The target is a winged helix DNA-binding domain-containing protein from Pseudonocardiaceae, or possibly one domain of it. The site spans several helices and neighboring loops, mixing charged side chains with hydrophobic patches.

Target sequence: MSTAPRAVERPDDIPFQSMTELVGQWLAVRLRTFTSERPDPTDLLTELAFGSRIAREAMSGRWCVIAELLCTGAATSWTQLAAAMGVTPAAARDGFHQWLTNQRDLRRDTGTIGLSDEAATELDRLAGAVAW

The binder is a nanobody, which starts as: QVQLVESGGGLVQAGGSLTLSCVASGRTFSIKVMGWFRQAPGKEREFVAAINFLVGRTNYADSVKGRFTISRDDAKNTVYLQMNSLKPEETAVYYCAAQTIGILTSNEKMYDYWGQGTQVTVSS

This is the structural model for those sequences.
């Protein structure tokens, strides 16, 4: 029996964990595949799954970073935020509003995670106060 | 649902120390930030400190920096507030708060779950 964790076949099979933990696990498997003359196909699939999960989490995590910038008053304009994201100001602002909607739905559906109506309303107010 | 229970409050002399703790129970896997607020009689509730569970990053009110330390038990959803060099004006009910989003902030509207509070009294 292998002493290693069972191979991960899909990003959704990876249990919830921090980005730091995800990157650490990806790096561990990447070091095995990168240094091997004949990488185990199971390791290659695991690397692919972790890499795909990391990309998804990094993209969704941008909205939490924007929320923090709004809450601290560090956000000066949607042009500034959009430049950091590599998108247009309209895409950044529209994406943030869609994220707020999704987080309210998540709270309604789960009762525990996501944003309360109060938190979402406050973030919407802060976002509306930021210049283009 | 998430429940927060504070403990460790009480009477202490000015210049003294006190440690508060807050234990989260229920669906605690979703908690990403925990923090402390306080409310003195006749005053608005104010931010004290918060900690992000992911990397242990902390945020403190300017009035407590260097004297208070927020920390987390790595094995549990428990946070501690070590309060040193206490002043009489820090007499207040201290509230534990938690959120599931991961925004390390002093804005109380971002915190979804609140404890019932523990009294800290600092005598002169």
């Amino acid at each position: 029996m292998s002493t290693a964790p069972r191979a991960v076949e899909r990003p959704d099979d990876i249990p919830f964990q921090s980005m730091t933990e995800l990157v650490g696990q990806w790096l561990a498997v990447r070091l095995r595949t990168f240094t091997s003359e004949r990488p185990d196909p199971t390791d290659l699939l695991t690397e692919l799954a972790f890499g795909s999960r990391i990309a998804r989490e990094a993209m969704s995590g941008r909205w939490c970073v924007i929320a923090e910038l709004l809450c601290t008053g560090a956000a000066t304009s949607w042009t500034q935020l959009a430049a950091a994201m590599g998108v247009t100001p309209a895409a950044a602002r529209d994406g943030f509003h869609q994220w707020l909607t999704n987080q309210r739905d998540l709270r309604r559906d789960t009762g525990t995670i996501g944003l309360s109506d109060e938190a979402a309303t406050e973030l919407d107010r802060l976002a509306g106060a930021v210049a283009w | 649902q998430v429940q927060l229970v504070e403990s460790g409050g009480g009477l202490v002399q000015a210049g003294g120390s006190l440690t508060l703790s807050c234990v989260a129970s229920g669906r605690t896997f979703s908690i990403k930030v925990m923090g402390w607020f306080r409310q003195a009689p006749g005053k608005e509730r104010e931010f004290v400190a918060a900690i992000n569970f992911l990397v242990g990053r902390t945020n403190y009110a300017d009035s407590v920096k260097g004297r208070f330390t927020i920390s987390r038990d790595d094995a549990k959803n428990t946070v501690y507030l070590q309060m040193n060099s206490l002043k009489p004006e820090e007499t207040a009910v201290y509230y534990c708060a938690a959120q599931t989003i991961g925004i390390l902030t002093s804005n109380e509207k971002m915190y979804d779950y609140w404890g019932q509070g523990t009294q800290v009294t600092v005598s002169s």

Numbering runs sequentially along each chain, with no antibody scheme. Every structure here is computed, and every verdict on binding comes from those models rather than from measurement.

## Thr100 and Met110

What do Thr100Asn and Met110Phe do together? In the binder's CDR3 loop, Thr100 hydrogen-bonds to the target's Arg107 and the backbone of Thr112 and Gly114, while Met110 rests against target Cys71, Ala119, Glu122 and Leu123.

The mutant ranks about level with the starting design, which remains the current lead. Phenylalanine keeps methionine's partners, and asparagine keeps only the hydrogen bond to Thr112, so some variation seems tolerable.

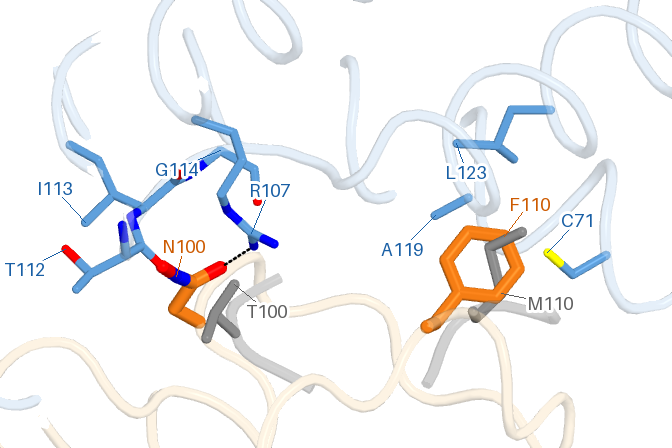
Thr100Asn and Met110Phe near target Arg107, Thr112, Cys71 and Leu123, with old side chains gray, new ones orange and target residues blue. Only one of the repeated predictions is pictured each time, with dashes for its possible hydrogen bonds; the text counts only contacts that most of the models share.

## Arg57 and Thr105

How about Arg57Glu with Thr105Arg? Arg57, in CDR2, forms a salt bridge with target Glu68, and CDR3's Thr105 touches target Cys71.

This pair comes out far behind in the prediction, with no reliable binding pose. Glutamate may repel Glu68, or arginine may crowd Cys71; the effects cannot be separated.

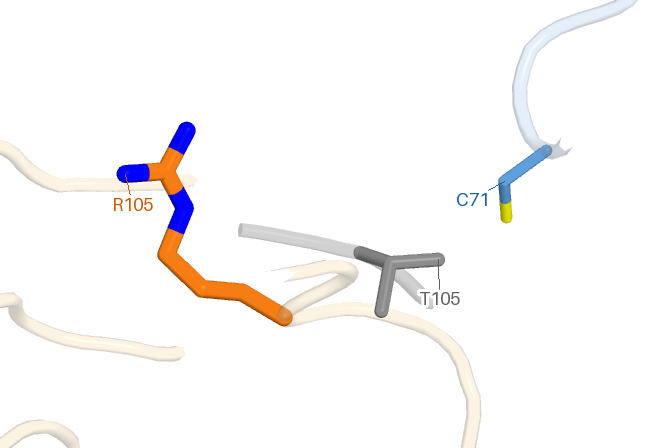
Thr105Arg beside target Cys71.

## Asn107

Does Asn107Lys suit CDR3, where the asparagine hydrogen-bonds to target Glu122?

Predicted binding is essentially unchanged. Lysine lies against target Cys71 and Leu126 but nears the positive Arg125, so added packing may offset repulsion and the lost hydrogen bond.

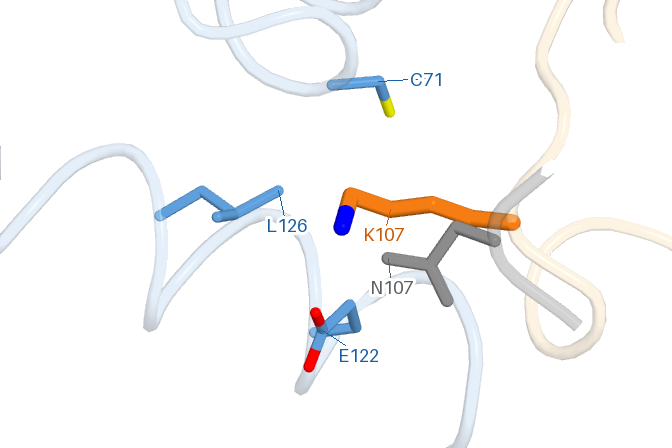
Asn107Lys with target Cys71, Glu122 and Leu126.

## Lys109

What happens with Lys109Asn? This CDR3 lysine lies along target Glu118 and Glu122, forming a salt bridge with the latter.

The change is predicted to weaken binding sharply, and the model cannot place the binder confidently. Short, neutral asparagine probably lacks the charge and reach this acidic patch favors.

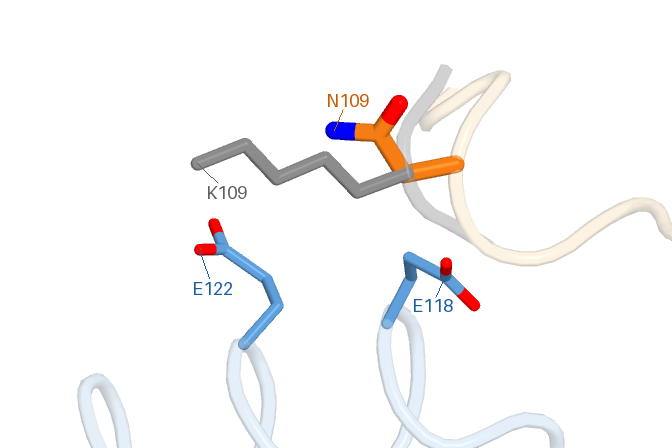
Lys109Asn facing target Glu118 and Glu122.

## Leu104

Is there room for Leu104Phe, at a CDR3 position that only grazes target Glu68?

The ranking holds steady. Phenylalanine also just brushes Glu68, suggesting that neither side chain contributes much to the interface.

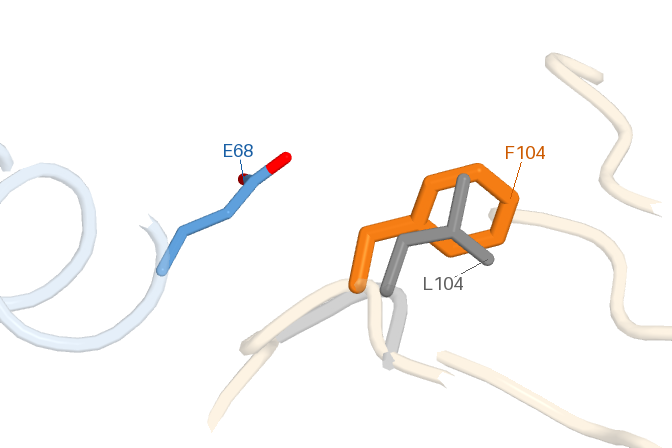
Leu104Phe near target Glu68.

## Lys109 and Asp112

How do Lys109Val and Asp112Gly fare? Lys109 pairs with target Glu122, while CDR3's Asp112 forms a salt bridge with target Arg107 and hydrogen-bonds to Ser116.

The mutant ranks lower, and its pose is uncertain. Neither replacement is charged, so lost salt bridges are a plausible cause.

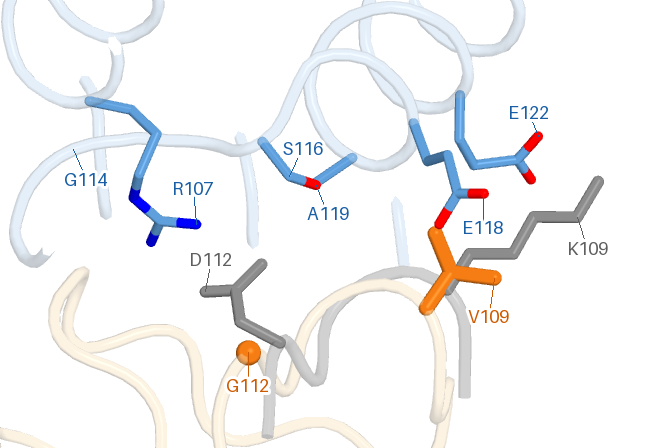
Lys109Val and Asp112Gly with target Arg107, Ser116, Glu118 and Glu122.

## Larger residues at 109 and 112

Can Lys109Tyr and Asp112Ile stand in for those same partners of target Glu122 and Arg107?

They come out far behind in the prediction, without a dependable pose. Bulk apparently does not substitute for charge, though each change's share is unknown.

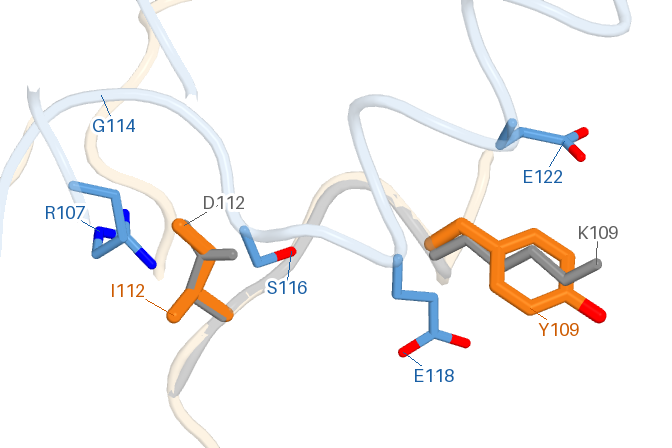
Lys109Tyr and Asp112Ile, overlaid on the earlier design's pose, near target Arg107, Glu118 and Glu122.

## Asn107 and Asp112

What about Asn107Ser with Asp112Phe? The asparagine hydrogen-bonds to target Glu122, and the aspartate engages target Arg107 and Ser116.

This mutant ranks much lower and has no trustworthy pose. Since binder position 107 has already tolerated a change, losing the aspartate is the likelier cause, although serine is untested alone.

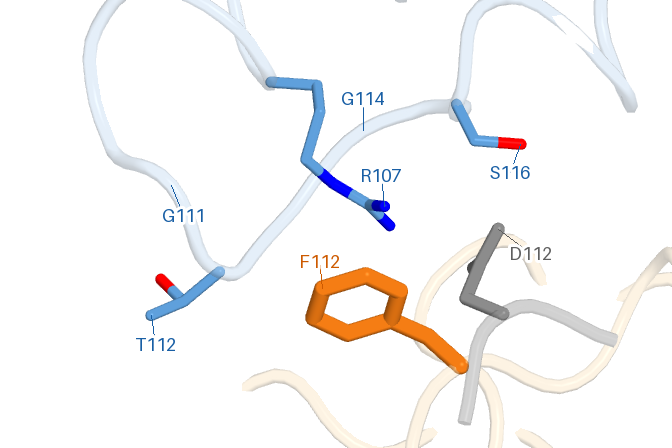
Asp112Phe beside target Arg107, Thr112 and Ser116.

## Alanine at 109

What does Lys109Ala do to the contact with target Glu118 and Glu122?

Trimming the side chain is predicted to weaken binding, and the pose becomes unclear. Every replacement tried here removes the positive charge, which points to the salt bridge as important.

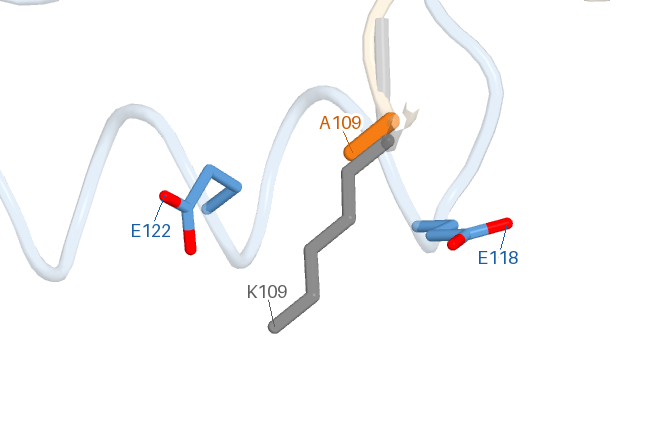
Lys109Ala opposite target Glu118 and Glu122.

## Tyrosine at 100

Does Thr100Tyr fit where threonine touches target Ile113 and hydrogen-bonds to Arg107 and the nearby backbone?

The prediction is about even. Tyrosine gives up those bonds and leans on target Thr112 and Ile113, while binder Asp112 loses its bond to target Ser116. As with asparagine, threonine's full bonding pattern seems dispensable.

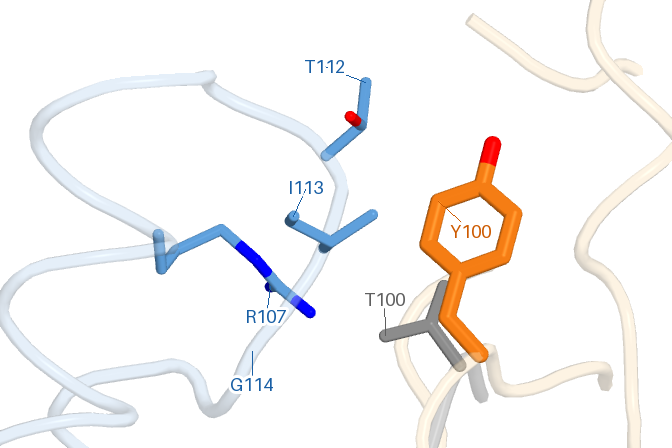
Thr100Tyr with target Arg107, Thr112, Ile113 and Gly114.

## Ser30 and Asn107

What comes of Ser30Ile plus Asn107Met? Ser30, in CDR1, hardly reaches target Thr112 and Ile113, and Asn107 hydrogen-bonds to target Glu122.

The pair comes out ahead in the prediction and becomes the current lead. Isoleucine now sits against target Thr112 and Ile113, and methionine against Cys71, Glu122 and Leu126. Binder Arg27 gains a hydrogen bond to target Thr112, while binder Thr100 loses bonds to that residue and target Arg107. Added hydrophobic contact probably helps, but neither change can claim the credit alone.

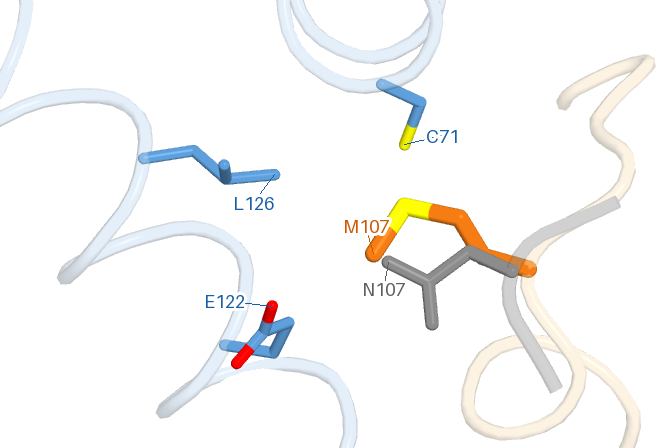
Asn107Met with target Cys71, Glu122 and Leu126.

## Met110 and Asp112

Can the current lead accept Met110Trp and Asp112Thr? The methionine nestles among target Cys71, Ala119, Glu122 and Leu123, and the aspartate pairs with target Arg107.

Predicted binding weakens greatly, and no convincing pose emerges. Tryptophan may overfill a space that accepted phenylalanine, but the missing salt bridge could also be responsible.

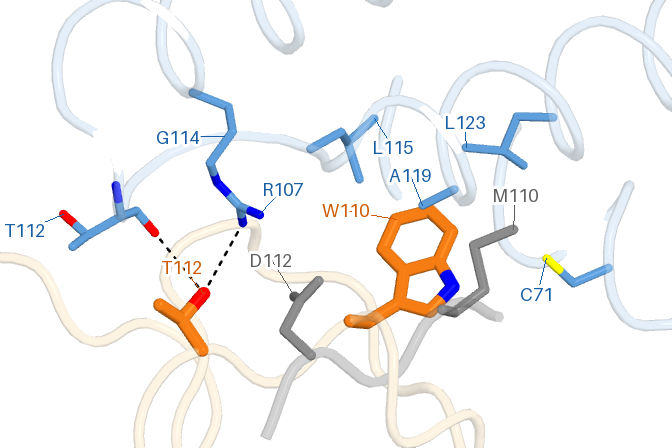
Met110Trp and Asp112Thr near target Cys71, Arg107, Ala119 and Leu123.

## Tryptophan at 112

What does Asp112Trp do by itself, in place of the salt bridge to target Arg107?

It ranks lower, with the binder's placement in doubt. Small and large replacements here all appear in mutants that fall behind, so lost negative charge is the simplest explanation.

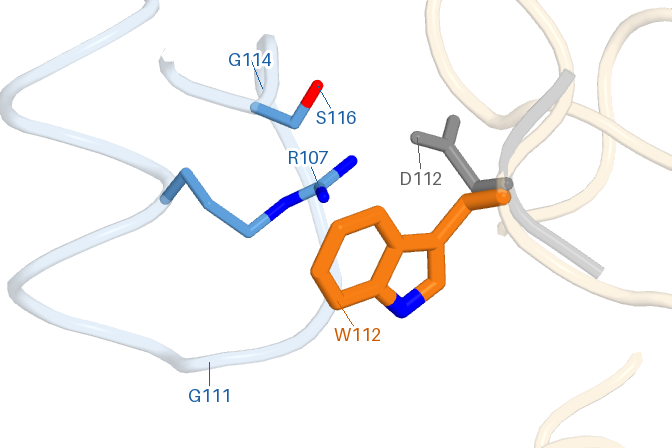
Asp112Trp with target Arg107, Gly114 and Ser116.

## Phe29 and Leu104

How do Phe29Met and Leu104Lys behave? CDR1's Phe29 only skims target Phe16, as Leu104 does target Glu68.

The mutant lands far behind in the prediction and lacks a credible pose. Such light contacts do not explain this; one of the original residues may support the binder's own loop shape.

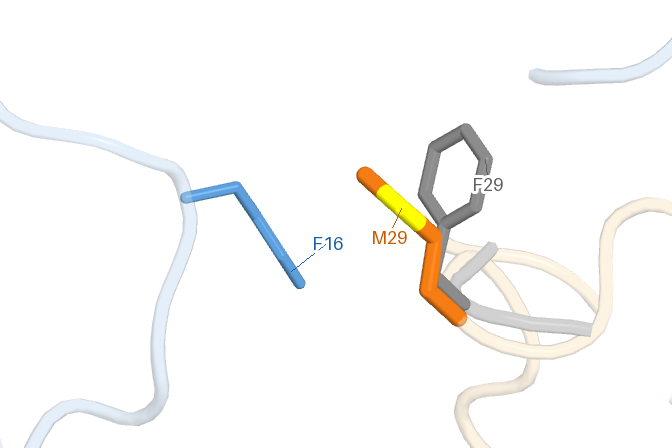
Phe29Met, overlaid on the earlier design's pose, beside target Phe16.

## Ile101

Does Ile101Val matter? This CDR3 isoleucine, one carbon larger than valine, fits against target Trp99, Gly114 and Leu115.

The change is predicted to strengthen binding greatly, making this mutant the current lead. Valine keeps the same partners. Elsewhere, binder Leu54 gains a backbone-to-backbone hydrogen bond with target Met19, binder Thr100 bonds to the backbone of target Gly114, and binder Ile103 leaves target Glu68. The smaller side chain may let the nanobody settle more snugly.

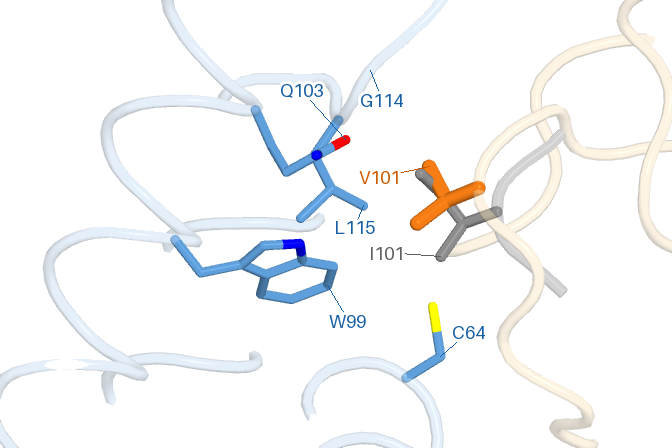
Ile101Val among target Trp99, Gly114 and Leu115.

## Lys32

What about Lys32Arg, where the CDR1 lysine rests on target Phe16?

This mutant ranks higher and takes over as the current lead. Arginine keeps that contact, although binder framework residue Asp74 now approaches the similarly charged target Glu21. Arginine's flat guanidinium group may suit an aromatic ring better, but the contacts alone do not establish why it gains.

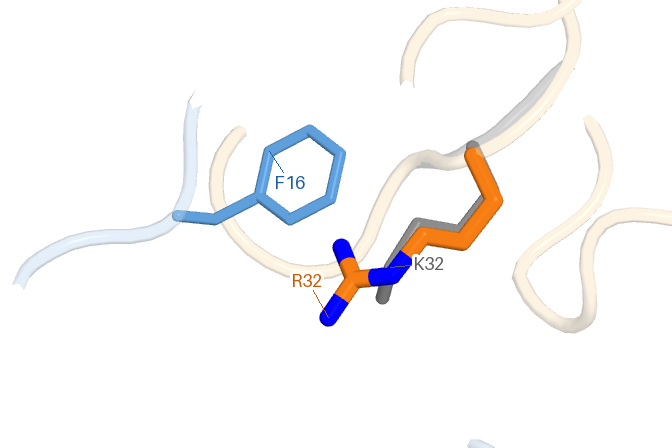
Lys32Arg against target Phe16.

## Gly102

Can CDR3 take Gly102Gln, where the glycine scarcely meets target Cys64?

The mutant ranks far lower. Glutamine still makes little contact with Cys64. Despite some new packing elsewhere, binder Phe53 and Leu54 lose target Phe16, and Leu54's backbone bond to target Met19 disappears. Glycine may permit a loop shape that keeps CDR2 seated.

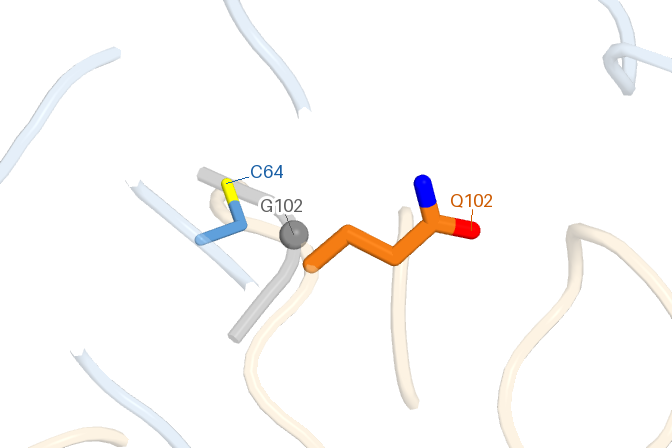
Gly102Gln near target Cys64.

## What this target wants

The best design overall carries Ser30Ile, Lys32Arg, Ile101Val and Asn107Met. It ranks far above the start and has a confidently predicted interface.

Final sequence: QVQLVESGGGLVQAGGSLTLSCVASGRTFIIRVMGWFRQAPGKEREFVAAINFLVGRTNYADSVKGRFTISRDDAKNTVYLQMNSLKPEETAVYYCAAQTVGILTSMEKMYDYWGQGTQVTVSS

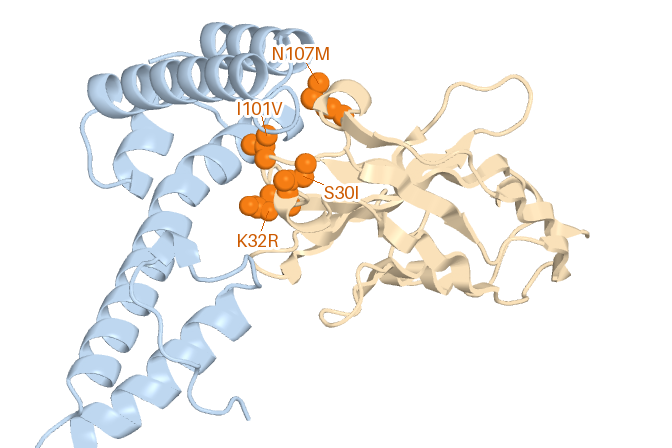
The final complex, with the target pale blue, the binder pale orange and side chains that differ from the start as orange spheres.

The predictions favor complementary charges in CDR3: binder Lys109 against target Glu122, and binder Asp112 against target Arg107. Binder Arg57 also pairs with target Glu68, though it was never changed alone.

Around these charges, the models favor well-fitted packing. Valine at binder position 101 suits target Trp99 and Leu115, and arginine at 32 joins binder Phe53 and Leu54 on target Phe16. Binder Ile30 and Met107, favored as a pair, cover target Ile113 and Cys71 respectively. Binder position 110 accepts methionine or phenylalanine beside target Ala119 and Leu123, and position 100 tolerates some variety.

The predictions argue against neutralizing binder Lys109 or Asp112, or replacing Gly102 with glutamine. They also disfavor changing Phe29 to methionine together with Leu104 to lysine, so a residue that hardly touches the target should not be assumed free to change.